Biochemist: How does an antibody grip a surface crowded with carboxylates, where a few aliphatic side chains offer the main footholds? Burying an acid costs it its water, so the binder must supply something in return. The target is the bacterial hydrogenase maturation factor HypC.

Target sequence: MCLAIPGRVLSTVGDDPLTRVARVDFGGIVKEINLAFTPEAEIGDYVLVHVGFAITVIDEAEAARVFEHLERIGEIEAELESGPAS

Starting antibody Fv: VH: EVQLLESGGGLVQPGGSLRLSCAASGFTLNNAYISWVRQAPGKGLEWVSSIYTSVGNTYYADSVKGRFTISRDNSKNTLYLQMNSLRAEDTAVYYCARKSSRGGGRAGSLDVWGQGTTVTVSS VL: QAVLTQPASLSASPGASASLTCTLRSGISVGDYNIYWYQQKPGSPPQYLLRYFSDSVKQQGSGVPSRFSGSKDASANAGILLISGLQSEDEADYYCMIMHNDRSVFGGGTKLTVL

Computed backbone of the complex, before any changes:
Amino acid sequence: MCLAIPGRVLSTVGDDPLTRVARVDFGGIVKEINLAFTPEAEIGDYVLVHVGFAITVIDEAEAARVFEHLERIGEIEAELESGPAS
Amino acid sequence: EVQLLESGGGLVQPGGSLRLSCAASGFTLNNAYISWVRQAPGKGLEWVSSIYTSVGNTYYADSVKGRFTISRDNSKNTLYLQMNSLRAEDTAVYYCARKSSRGGGRAGSLDVWGQGTTVTVSS
Amino acid sequence: QAVLTQPASLSASPGASASLTCTLRSGISVGDYNIYWYQQKPGSPPQYLLRYFSDSVKQQGSGVPSRFSGSKDASANAGILLISGLQSEDEADYYCMIMHNDRSVFGGGTKLTVL
């Protein structure tokens, strides 16, 4: 089962909205995330990430609450899948 | 209640240095996107520099790159702008401004501004 | 070439509407950006008004009256700030801003005069 994981946009790369990506911080783990579904996302925003895509922009309080819940149940590492932190 | 307060402005000669401070209250600076924006007398707003405080990424306008350094001290909840090799065209009111995150404040970019501090570069 | 262009001045009558434009340079598309708007009165810092990306992705600033609204004109490659029911206190400088390459970029500002 794949859950959506909150993270914060650290930087963005690309001018084309279909290929634009972000480096996203998941509490110290950084992954490259596709922004095609959230073209409005900007540096400093929190996003919910599912299967390598940001699916929505969320607020800081919601991000903190969801992340703490996922840490409590041990799901963070599993949802990020194996791969080096960027 | 969320506030930014700039200080450290003054009169300085060309080639001189000055350090501006931006004290934050009502929120913690450890996880914020904060910018310096300046306004020369009678002119428009010009972005100067930004920092993403949690990871320390910094950004500079071409007009100040290599001369200005943005930094912060999270223990003092304060942002700094070290300005070196000052020129007459750096004369301006300098504001610090925070990019809001949704829910933690009002949504929008640069939604909290300080009152500004004035820098005058003149012989 | 400037990234954002705003007309230097605009005049309108009390009770009328003003439409302030913020034109993006060729090579970038207004459809790809949040357009942020700020109001500045003499002697004061800028105040955030609103952000517009689309009708479903927008945000009014705190305490900003609903007579201020944002939109886009794709054919002109421009963001638009509409101020309806103009009041004398709306006389101010208005700046647009976008986040371009992770940096804030401001327009030159429009001085709105309410006569």
């Amino acid at each position: 089962m794949c859950l959506a994981i909150p993270g914060r946009v650290l930087s963005t790369v690309g001018d084309d909205p279909l290929t634009r990506v972000a480096r996203v911080d998941f509490g110290g783990i950084v992954k490259e995330i596709n922004l095609a579904f959230t073209p409005e996302a900007e540096i400093g925003d929190y996003v919910l990430v599912h299967v390598g895509f940001a699916i929505t922009v969320i607020d800081e309080a919601e991000a903190a609450r969801v992340f703490e819940h996922l840490e409590r149940i041990g799901e963070i590492e599993a949802e990020l899948e194996s791969g080096p932190a960027s | 209640e969320v506030q930014l307060l700039e200080s450290g402005g003054g009169l300085v000669q060309p080639g001189g240095s000055l350090r501006l401070s931006c004290a934050a209250s009502g929120f913690t600076l450890n996880n914020a996107y904060i910018s310096w924006v300046r306004q020369a007398p009678g002119k428009g707003l010009e972005w100067v520099s930004s920092i993403y405080t949690s990871v320390g990424n910094t950004y500079y306008a071409d007009s100040v790159k290599g001369r200005f350094t943005i930094s912060r001290d999270n223990s003092k909840n304060t942002l700094y702008l070290q300005m070196n090799s000052l020129r007459a065209e750096d004369t301006a009111v300098y504001y610090c401004a925070r990019k809001s995150s949704r829910g933690g404040g009002r949504a929008g970019s640069l939604d909290v501004w300080g009152q500004g501090t004035t820098v005058t570069v003149s012989s | 070439q400037a990234v954002l262009t705003q007309p230097a001045s605009l005049s309108a009558s009390p009770g009328a509407s003003a439409s302030l434009t913020c034109t993006l340079r060729s090579g970038i598309s207004v459809g790809d950006y949040n357009i942020y708007w700020y109001q500045q009165k003499p002697g004061s810092p800028p105040q955030y008004l609103l952000r517009y990306f689309s009708d479903s992705v927008k945000q009014q600033g705190s305490g900003v009256p609903s007579r201020f609204s944002g939109s886009k004109d794709a054919s002109a490659n421009a963001g638009i700030l509409l101020i309806s029911g103009l009041q004398s206190e709306d006389e101010a400088d208005y700046y647009c801003m976008i986040m371009h390459n992770d940096r804030s970029v401001f327009g030159g500002g429009t001085k709105l005069t309410v006569l």

Structural biologist: All structures and binding outcomes here are computed predictions, not measurements. Numbering is sequential along each chain. Binder residues are marked heavy or light, and the rest belong to the target, including the acids E40, E42 and D45 and the hydrophobic L10 and I43.

Biochemist: The first round is light D102N, in CDR-L3. What happens?

Structural biologist: The aspartate rests against S11 and I43 and hydrogen-bonds to the backbone and side chain of T12. The mutation is expected to reduce affinity sharply, and no reliable pose emerges. Asparagine is similar in shape, so in this setting the carboxylate may matter for holding T12.

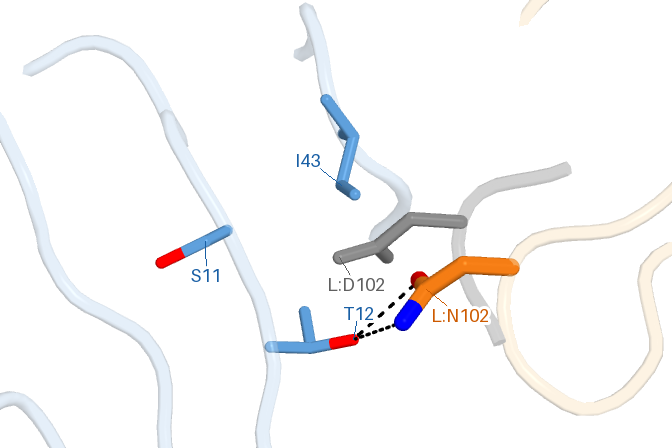
Light D102N beside target S11, T12 and I43, with the old side chain gray, the new one orange and target residues blue. Here and below, any dashes link polar atoms that lie close in one sampled model; only those that persist from model to model count as bonds in the text.

Biochemist: What about light M99Q?

Structural biologist: The methionine lies against E42. A large reduction in affinity is expected, with the binder's placement uncertain. Glutamine has similar reach, but its amide may be costly to bury here.

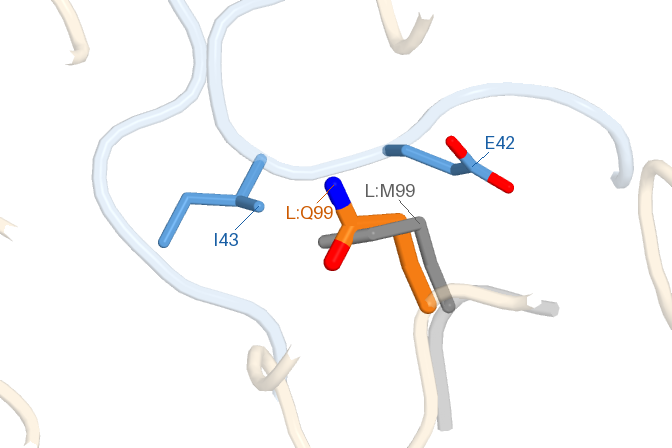
Light M99Q with target E42 and I43.

Biochemist: Suppose heavy Y52T, light N34H and light Y36F come together?

Structural biologist: Heavy Y52 hydrogen-bonds to R8 and touches L10. Light N34 and light Y36 both hydrogen-bond to E42, and the asparagine also reaches the E40 backbone. The trio is expected to reduce affinity greatly, leaving no dependable pose. Phenylalanine lacks the hydroxyl that serves E42, a plausible cost, though no mutation is isolated.

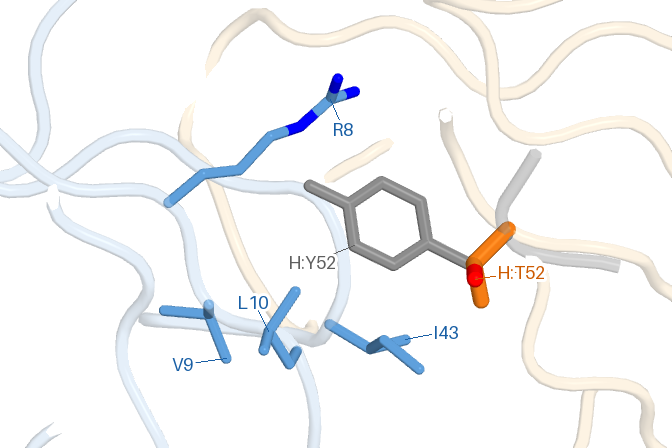
Heavy Y52T, laid onto the earlier design's pose, with target R8, V9, L10 and I43.

Biochemist: And heavy Y33V, in CDR-H1?

Structural biologist: That ring leans on I43. Predicted affinity is about unchanged, so the starting design remains the baseline. Valine only grazes R8, and the salt bridge from heavy K99 to E42 disappears. New hydrogen bonds, heavy N31 to E60 and heavy S54 to R8, may compensate.

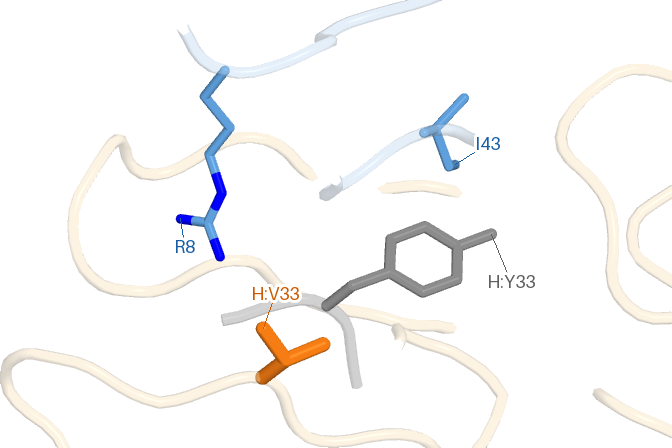
Heavy Y33V with target R8 and I43.

Biochemist: What does light D102G do?

Structural biologist: It removes the side chain that meets S11, T12 and I43, and is expected to reduce affinity severely. The complex is too uncertain to read, but glycine cannot make those side-chain hydrogen bonds and may loosen the loop.

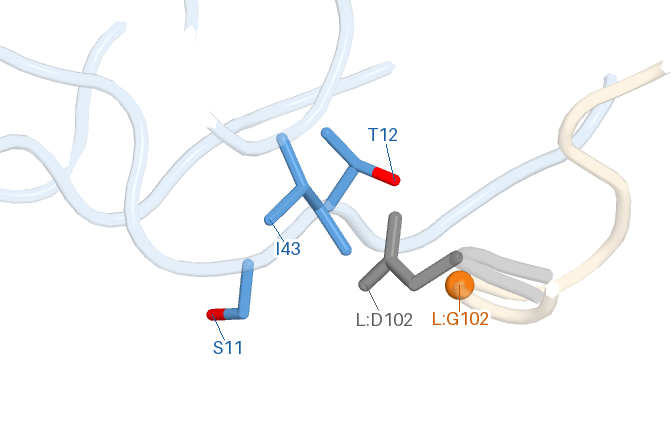
Light D102G with target S11, T12 and I43.

Biochemist: How about light D32S, in CDR-L1?

Structural biologist: This aspartate sits against P17, in a target loop. Serine is expected to enhance affinity and enters the baseline. It merely brushes P17 and P39, while heavy N31 gains a hydrogen bond to E60 and heavy Y59 one to the L10 backbone. Heavy Y33 leaves I43, and heavy K99 loses its bridge to E42. I suspect that shedding a negative charge near an acidic target helps.

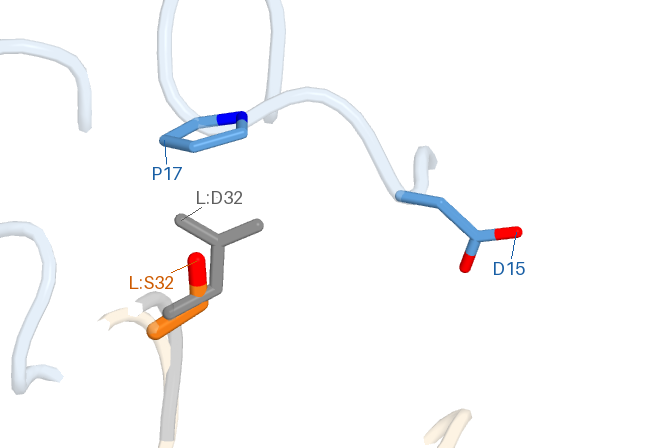
Light D32S with target D15 and P17.

Biochemist: Next come heavy Y59I, light N34I and light D102P.

Structural biologist: The old residues hydrogen-bond, respectively, to the L10 backbone, to E42 and the E40 backbone, and to T12. Expected affinity falls far below the new baseline, and no trustworthy pose results. All the replacements have nonpolar side chains, so lost hydrogen bonding is a likely cause, but their shares cannot be separated.

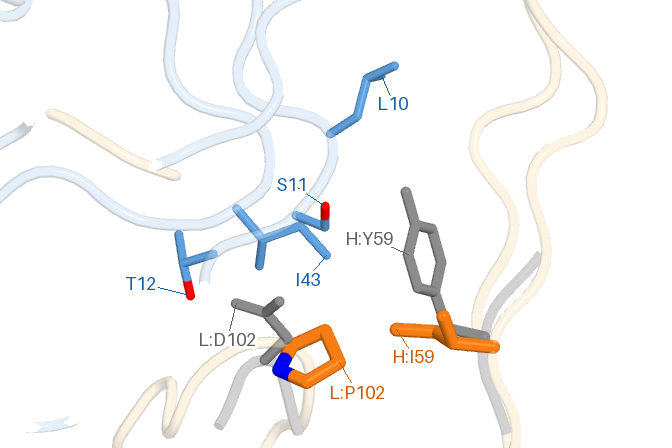
Light D102P and heavy Y59I, laid onto the earlier design's pose, with target L10, S11, T12 and I43.

Biochemist: What of light D102T?

Structural biologist: The aspartate now fits against S11, T12 and I43, still hydrogen-bonding to T12. Threonine is expected to reduce affinity steeply, without a well-defined complex. Its short, branched side chain may place the hydroxyl poorly for T12.

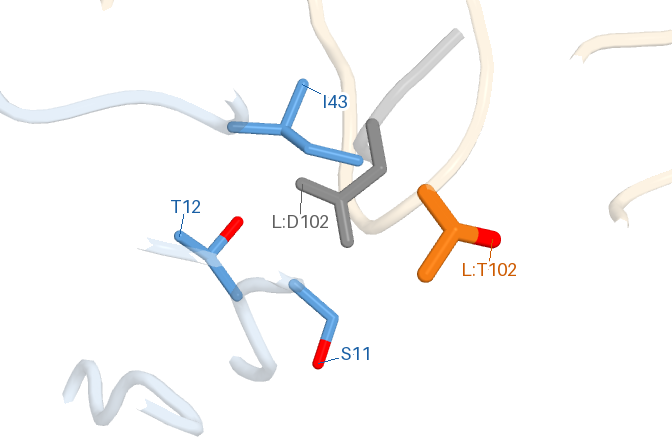
Light D102T with target S11, T12 and I43.

Biochemist: And light M99D?

Structural biologist: Methionine's partner is still E42. The prediction is much reduced affinity and an unresolved pose. Aspartate would probably repel E42, and since neutral glutamine also fares badly, nonpolar packing seems to matter too.

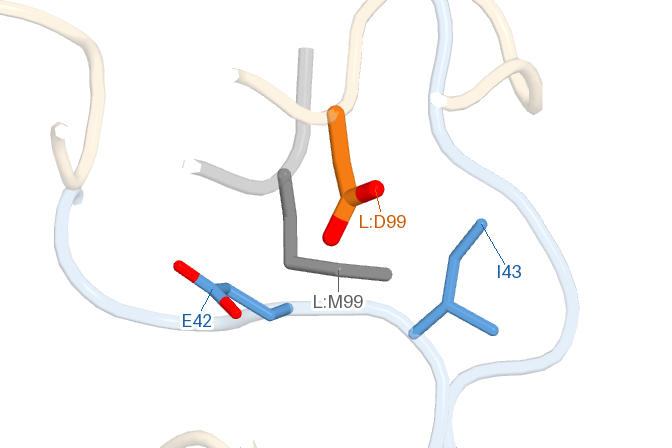
Light M99D with target E42 and I43.

Biochemist: What happens with heavy Y52L, in CDR-H2?

Structural biologist: In this baseline the tyrosine contacts R8 and G44 and hydrogen-bonds to the G44 backbone. Leucine is expected to enhance affinity, so it is carried forward. It settles against R8 and L10, while heavy Y33 regains I43, heavy K99 bridges to E42 again, and the heavy N31 backbone bonds to R8. A compact hydrophobe may fit this target strand better, letting its neighbours close in.

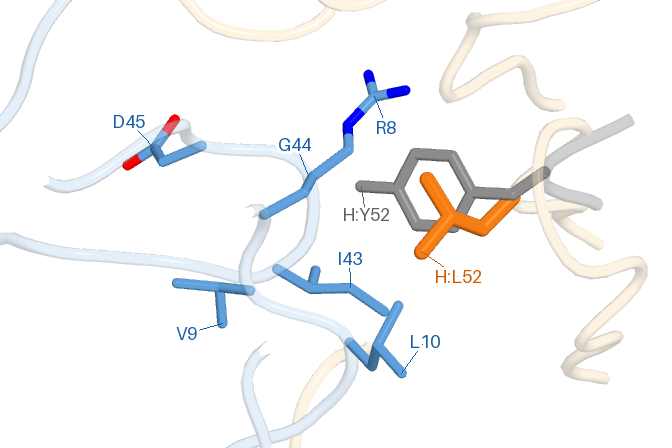
Heavy Y52L with target R8, L10, I43 and G44.

Biochemist: Take heavy K99H, light G27K and light D102Y together.

Structural biologist: Heavy K99 forms salt bridges with E42 and D45, light G27 has no stable contact, and light D102 holds T12 beside S11 and I43. This round is expected to reduce affinity greatly. The binder shifts, the histidine and new lysine find no lasting partner, and the tyrosine only skims I43. Lost charge pairing and lost T12 bonds could both contribute.

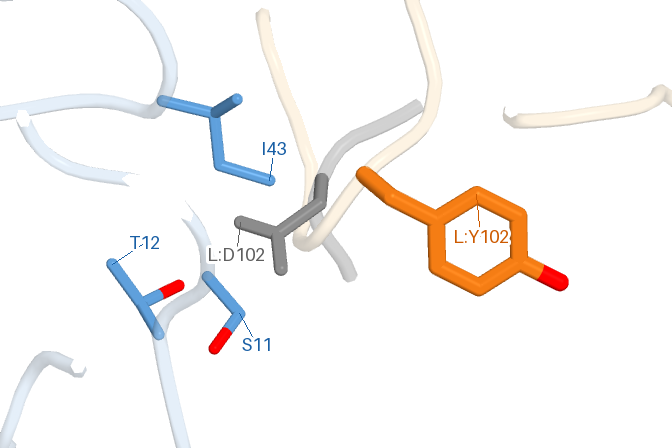
Light D102Y with target S11, T12 and I43.

Biochemist: Now take heavy N57Y, heavy R106G and light D102N.

Structural biologist: Heavy N57 just reaches L10, and heavy R106, in CDR-H3, grazes target E40 and V57. Light D102 has its usual hold on T12. Together the mutations are expected to enhance affinity, and all three join the baseline. The tyrosine covers L10, and heavy V55 moves from there to D25. The glycine lightly touches E42 and D45, while the adjacent heavy A107 backbone hydrogen-bonds to E42, which loses its bridge to heavy K99. Light N102 keeps the packing and the T12 backbone bond, but not the side-chain bond.

Better coverage of L10 and a more flexible CDR-H3 may explain the gain, though no single mutation earns the credit. Light D102N alone is predicted to harm the starting design, so its effect appears to depend on its surroundings.

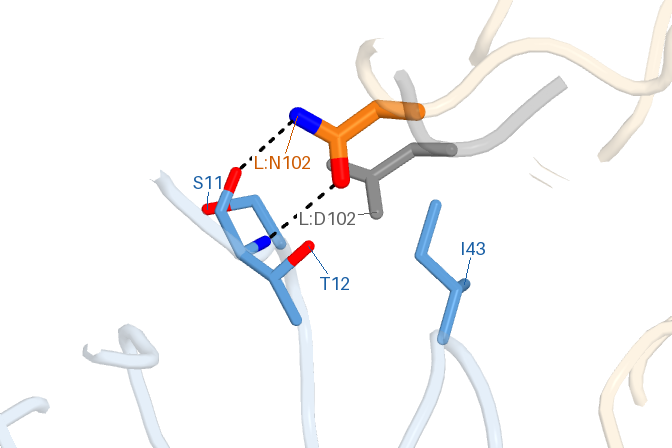
Light D102N with target S11, T12 and I43.

Biochemist: How do heavy L52Y, light N101K and light N102Q fare?

Structural biologist: Heavy L52 now touches R8, L10 and I43, light N101 brushes D15, and light N102 bonds to the T12 backbone. A large loss of affinity is expected. Yet the tyrosine hydrogen-bonds to R8, the glutamine keeps the backbone bond, and the lysine still only brushes D15. Elsewhere, heavy V55 leaves D25, heavy A107 loses packing against E42, and light S32 loses a bond to the D15 backbone. The larger side chains may collectively disturb the fit.

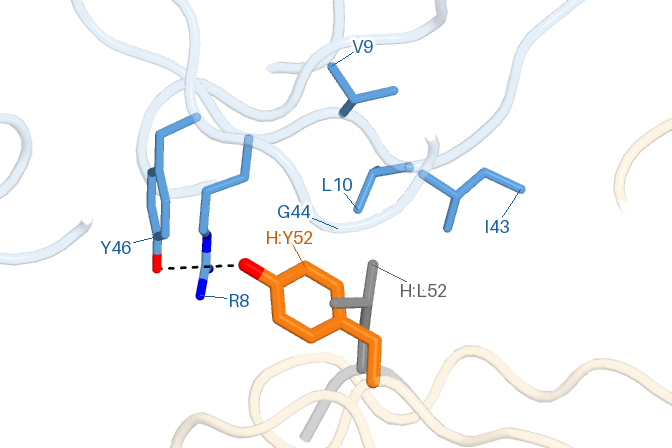
Heavy L52Y with target R8, L10, I43 and Y46.

Biochemist: And heavy N31E, heavy L52W and heavy G108R?

Structural biologist: The asparagine hydrogen-bonds to R8, Y46 and E60, the leucine sits among R8, L10 and I43, and the glycine grazes E42. The combination is expected to reduce affinity strongly. Glutamate forms a salt bridge with R8 and keeps Y46, while arginine finds no steady partner. Tryptophan spreads over R8, G44, D45 and Y46 and bonds to the V9 backbone, but abandons L10 and I43. Heavy A107 also releases E42. Those losses may outweigh the attractive new contacts, though the blame cannot be divided.

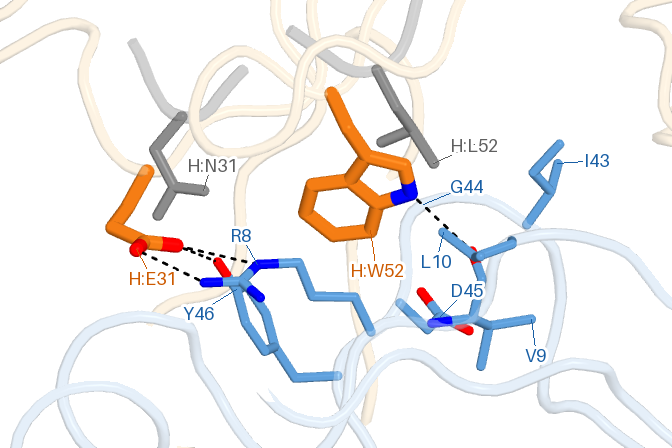
Heavy L52W and heavy N31E with target R8, V9, L10, I43, G44, D45 and Y46.

Biochemist: What about heavy L52Y by itself?

Structural biologist: Again it replaces the leucine against R8, L10 and I43, and expected affinity drops sharply. Tyrosine retains those partners and adds hydrogen bonds to R8 and the V9 backbone. However, heavy K99 loses G44 and its D45 salt bridge, and heavy V55 leaves D25. The ring's bulk probably unsettles its neighbours, and could suffice to explain the earlier trio containing this mutation.

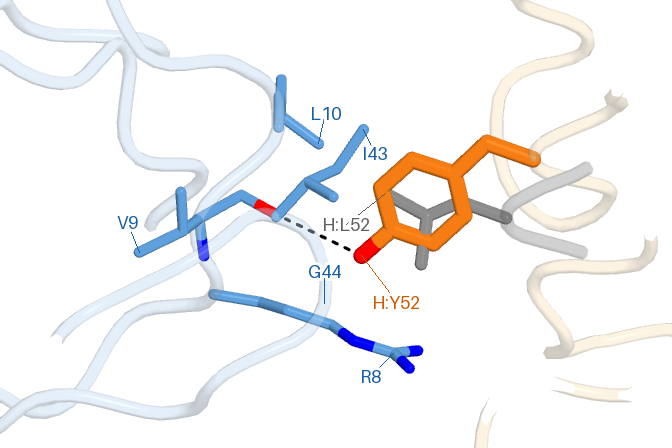
Heavy L52Y with target R8, V9, L10, I43 and G44.

Biochemist: And light N102Q by itself?

Structural biologist: Asparagine meets S11, I43 and the T12 backbone. Lengthening it is expected to reduce affinity, though less than the previous mutation does. Glutamine makes the same contacts, so they don't explain the result. The cost may be indirect, since heavy K99 loses G44 and its D45 bridge, and heavy A107 its packing against E42.

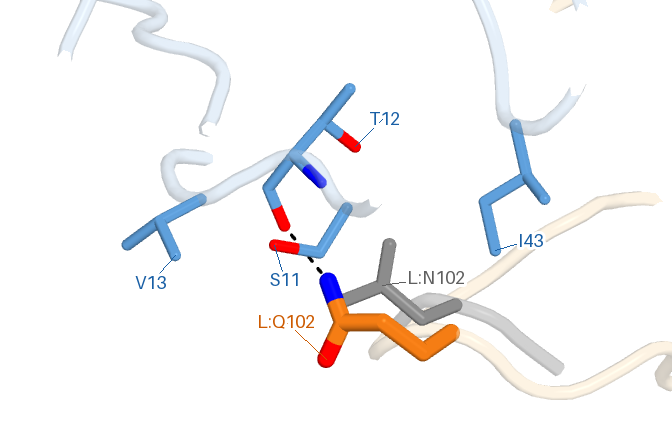
Light N102Q with target S11, T12, V13 and I43.

Biochemist: What does heavy Y59E bring?

Structural biologist: The tyrosine bonds to the L10 backbone and leans on I43. Affinity is expected to hold roughly steady, and the baseline keeps tyrosine. Glutamate makes no persistent contact, and heavy V55 replaces heavy Y57 against L10. The old ring's contacts appear dispensable here.

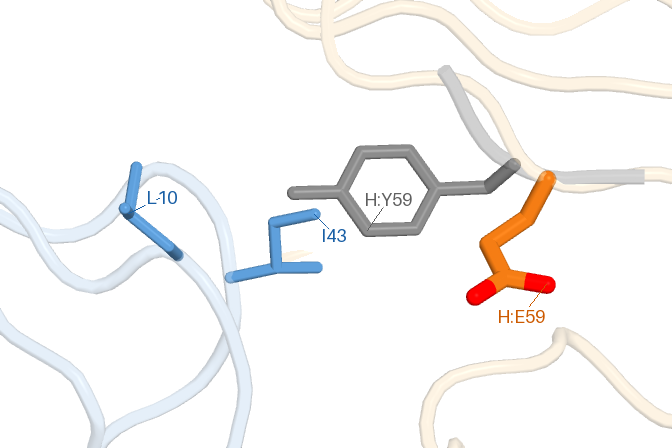
Heavy Y59E with target L10 and I43.

Biochemist: How about heavy Y57W?

Structural biologist: That tyrosine covers L10. Tryptophan is expected to reduce affinity and is not kept. It retains L10 and reaches R23, but heavy L52 loses I43, perhaps because the larger ring crowds the patch.

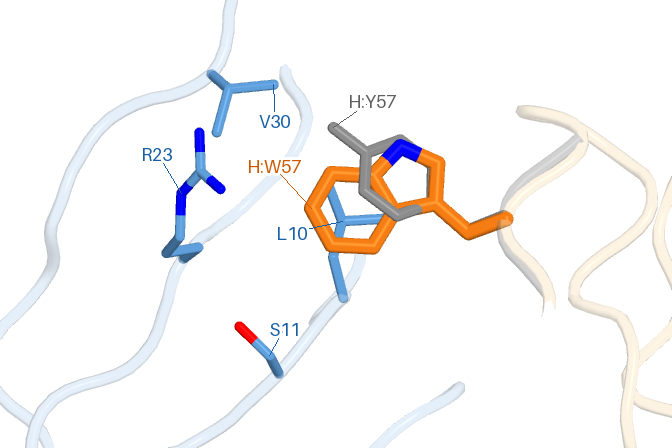
Heavy Y57W with target L10, S11, R23 and V30.

Biochemist: Which design comes out best overall?

Structural biologist: The one carrying heavy Y52L, heavy N57Y, heavy R106G, light D32S and light D102N. Together they are expected to enhance affinity greatly over the start, and the interface is predicted with confidence.

Its sequence: VH: EVQLLESGGGLVQPGGSLRLSCAASGFTLNNAYISWVRQAPGKGLEWVSSILTSVGYTYYADSVKGRFTISRDNSKNTLYLQMNSLRAEDTAVYYCARKSSRGGGGAGSLDVWGQGTTVTVSS VL: QAVLTQPASLSASPGASASLTCTLRSGISVGSYNIYWYQQKPGSPPQYLLRYFSDSVKQQGSGVPSRFSGSKDASANAGILLISGLQSEDEADYYCMIMHNNRSVFGGGTKLTVL

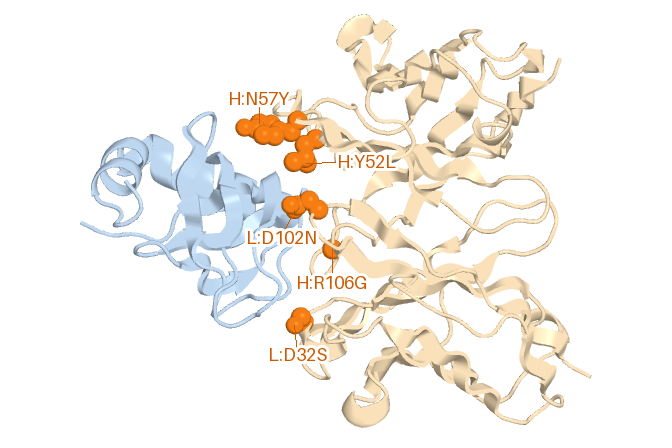
The whole final complex, with the target pale blue, the binder pale orange and side chains that differ from the start as orange spheres.

Biochemist: So what does this target want from a binder?

Structural biologist: The predictions favor closely fitted hydrophobic cover for L10 and I43, with leucine at heavy 52 and tyrosine over tryptophan at heavy 57. Around E42 they favor nonpolar light M99, and the best design offers neutral hydrogen-bond donors from light N34, light Y36 and the heavy A107 backbone. Heavy K99 pairs with D45, and heavy N31 bonds to R8, Y46 and E60, though none of these polar roles is tested alone.

Light 32 does better as serine than aspartate. Light 102 suits a short polar side chain that bonds to the T12 backbone: aspartate, or asparagine in the final setting. Heavy 33 and heavy 59 seem more forgiving. The predictions argue against polar replacements at light 99, aromatic bulk at heavy 52, and removing or enlarging the side chain at light 102. Above all, they discourage gaining a local contact at the expense of the neighbouring fit.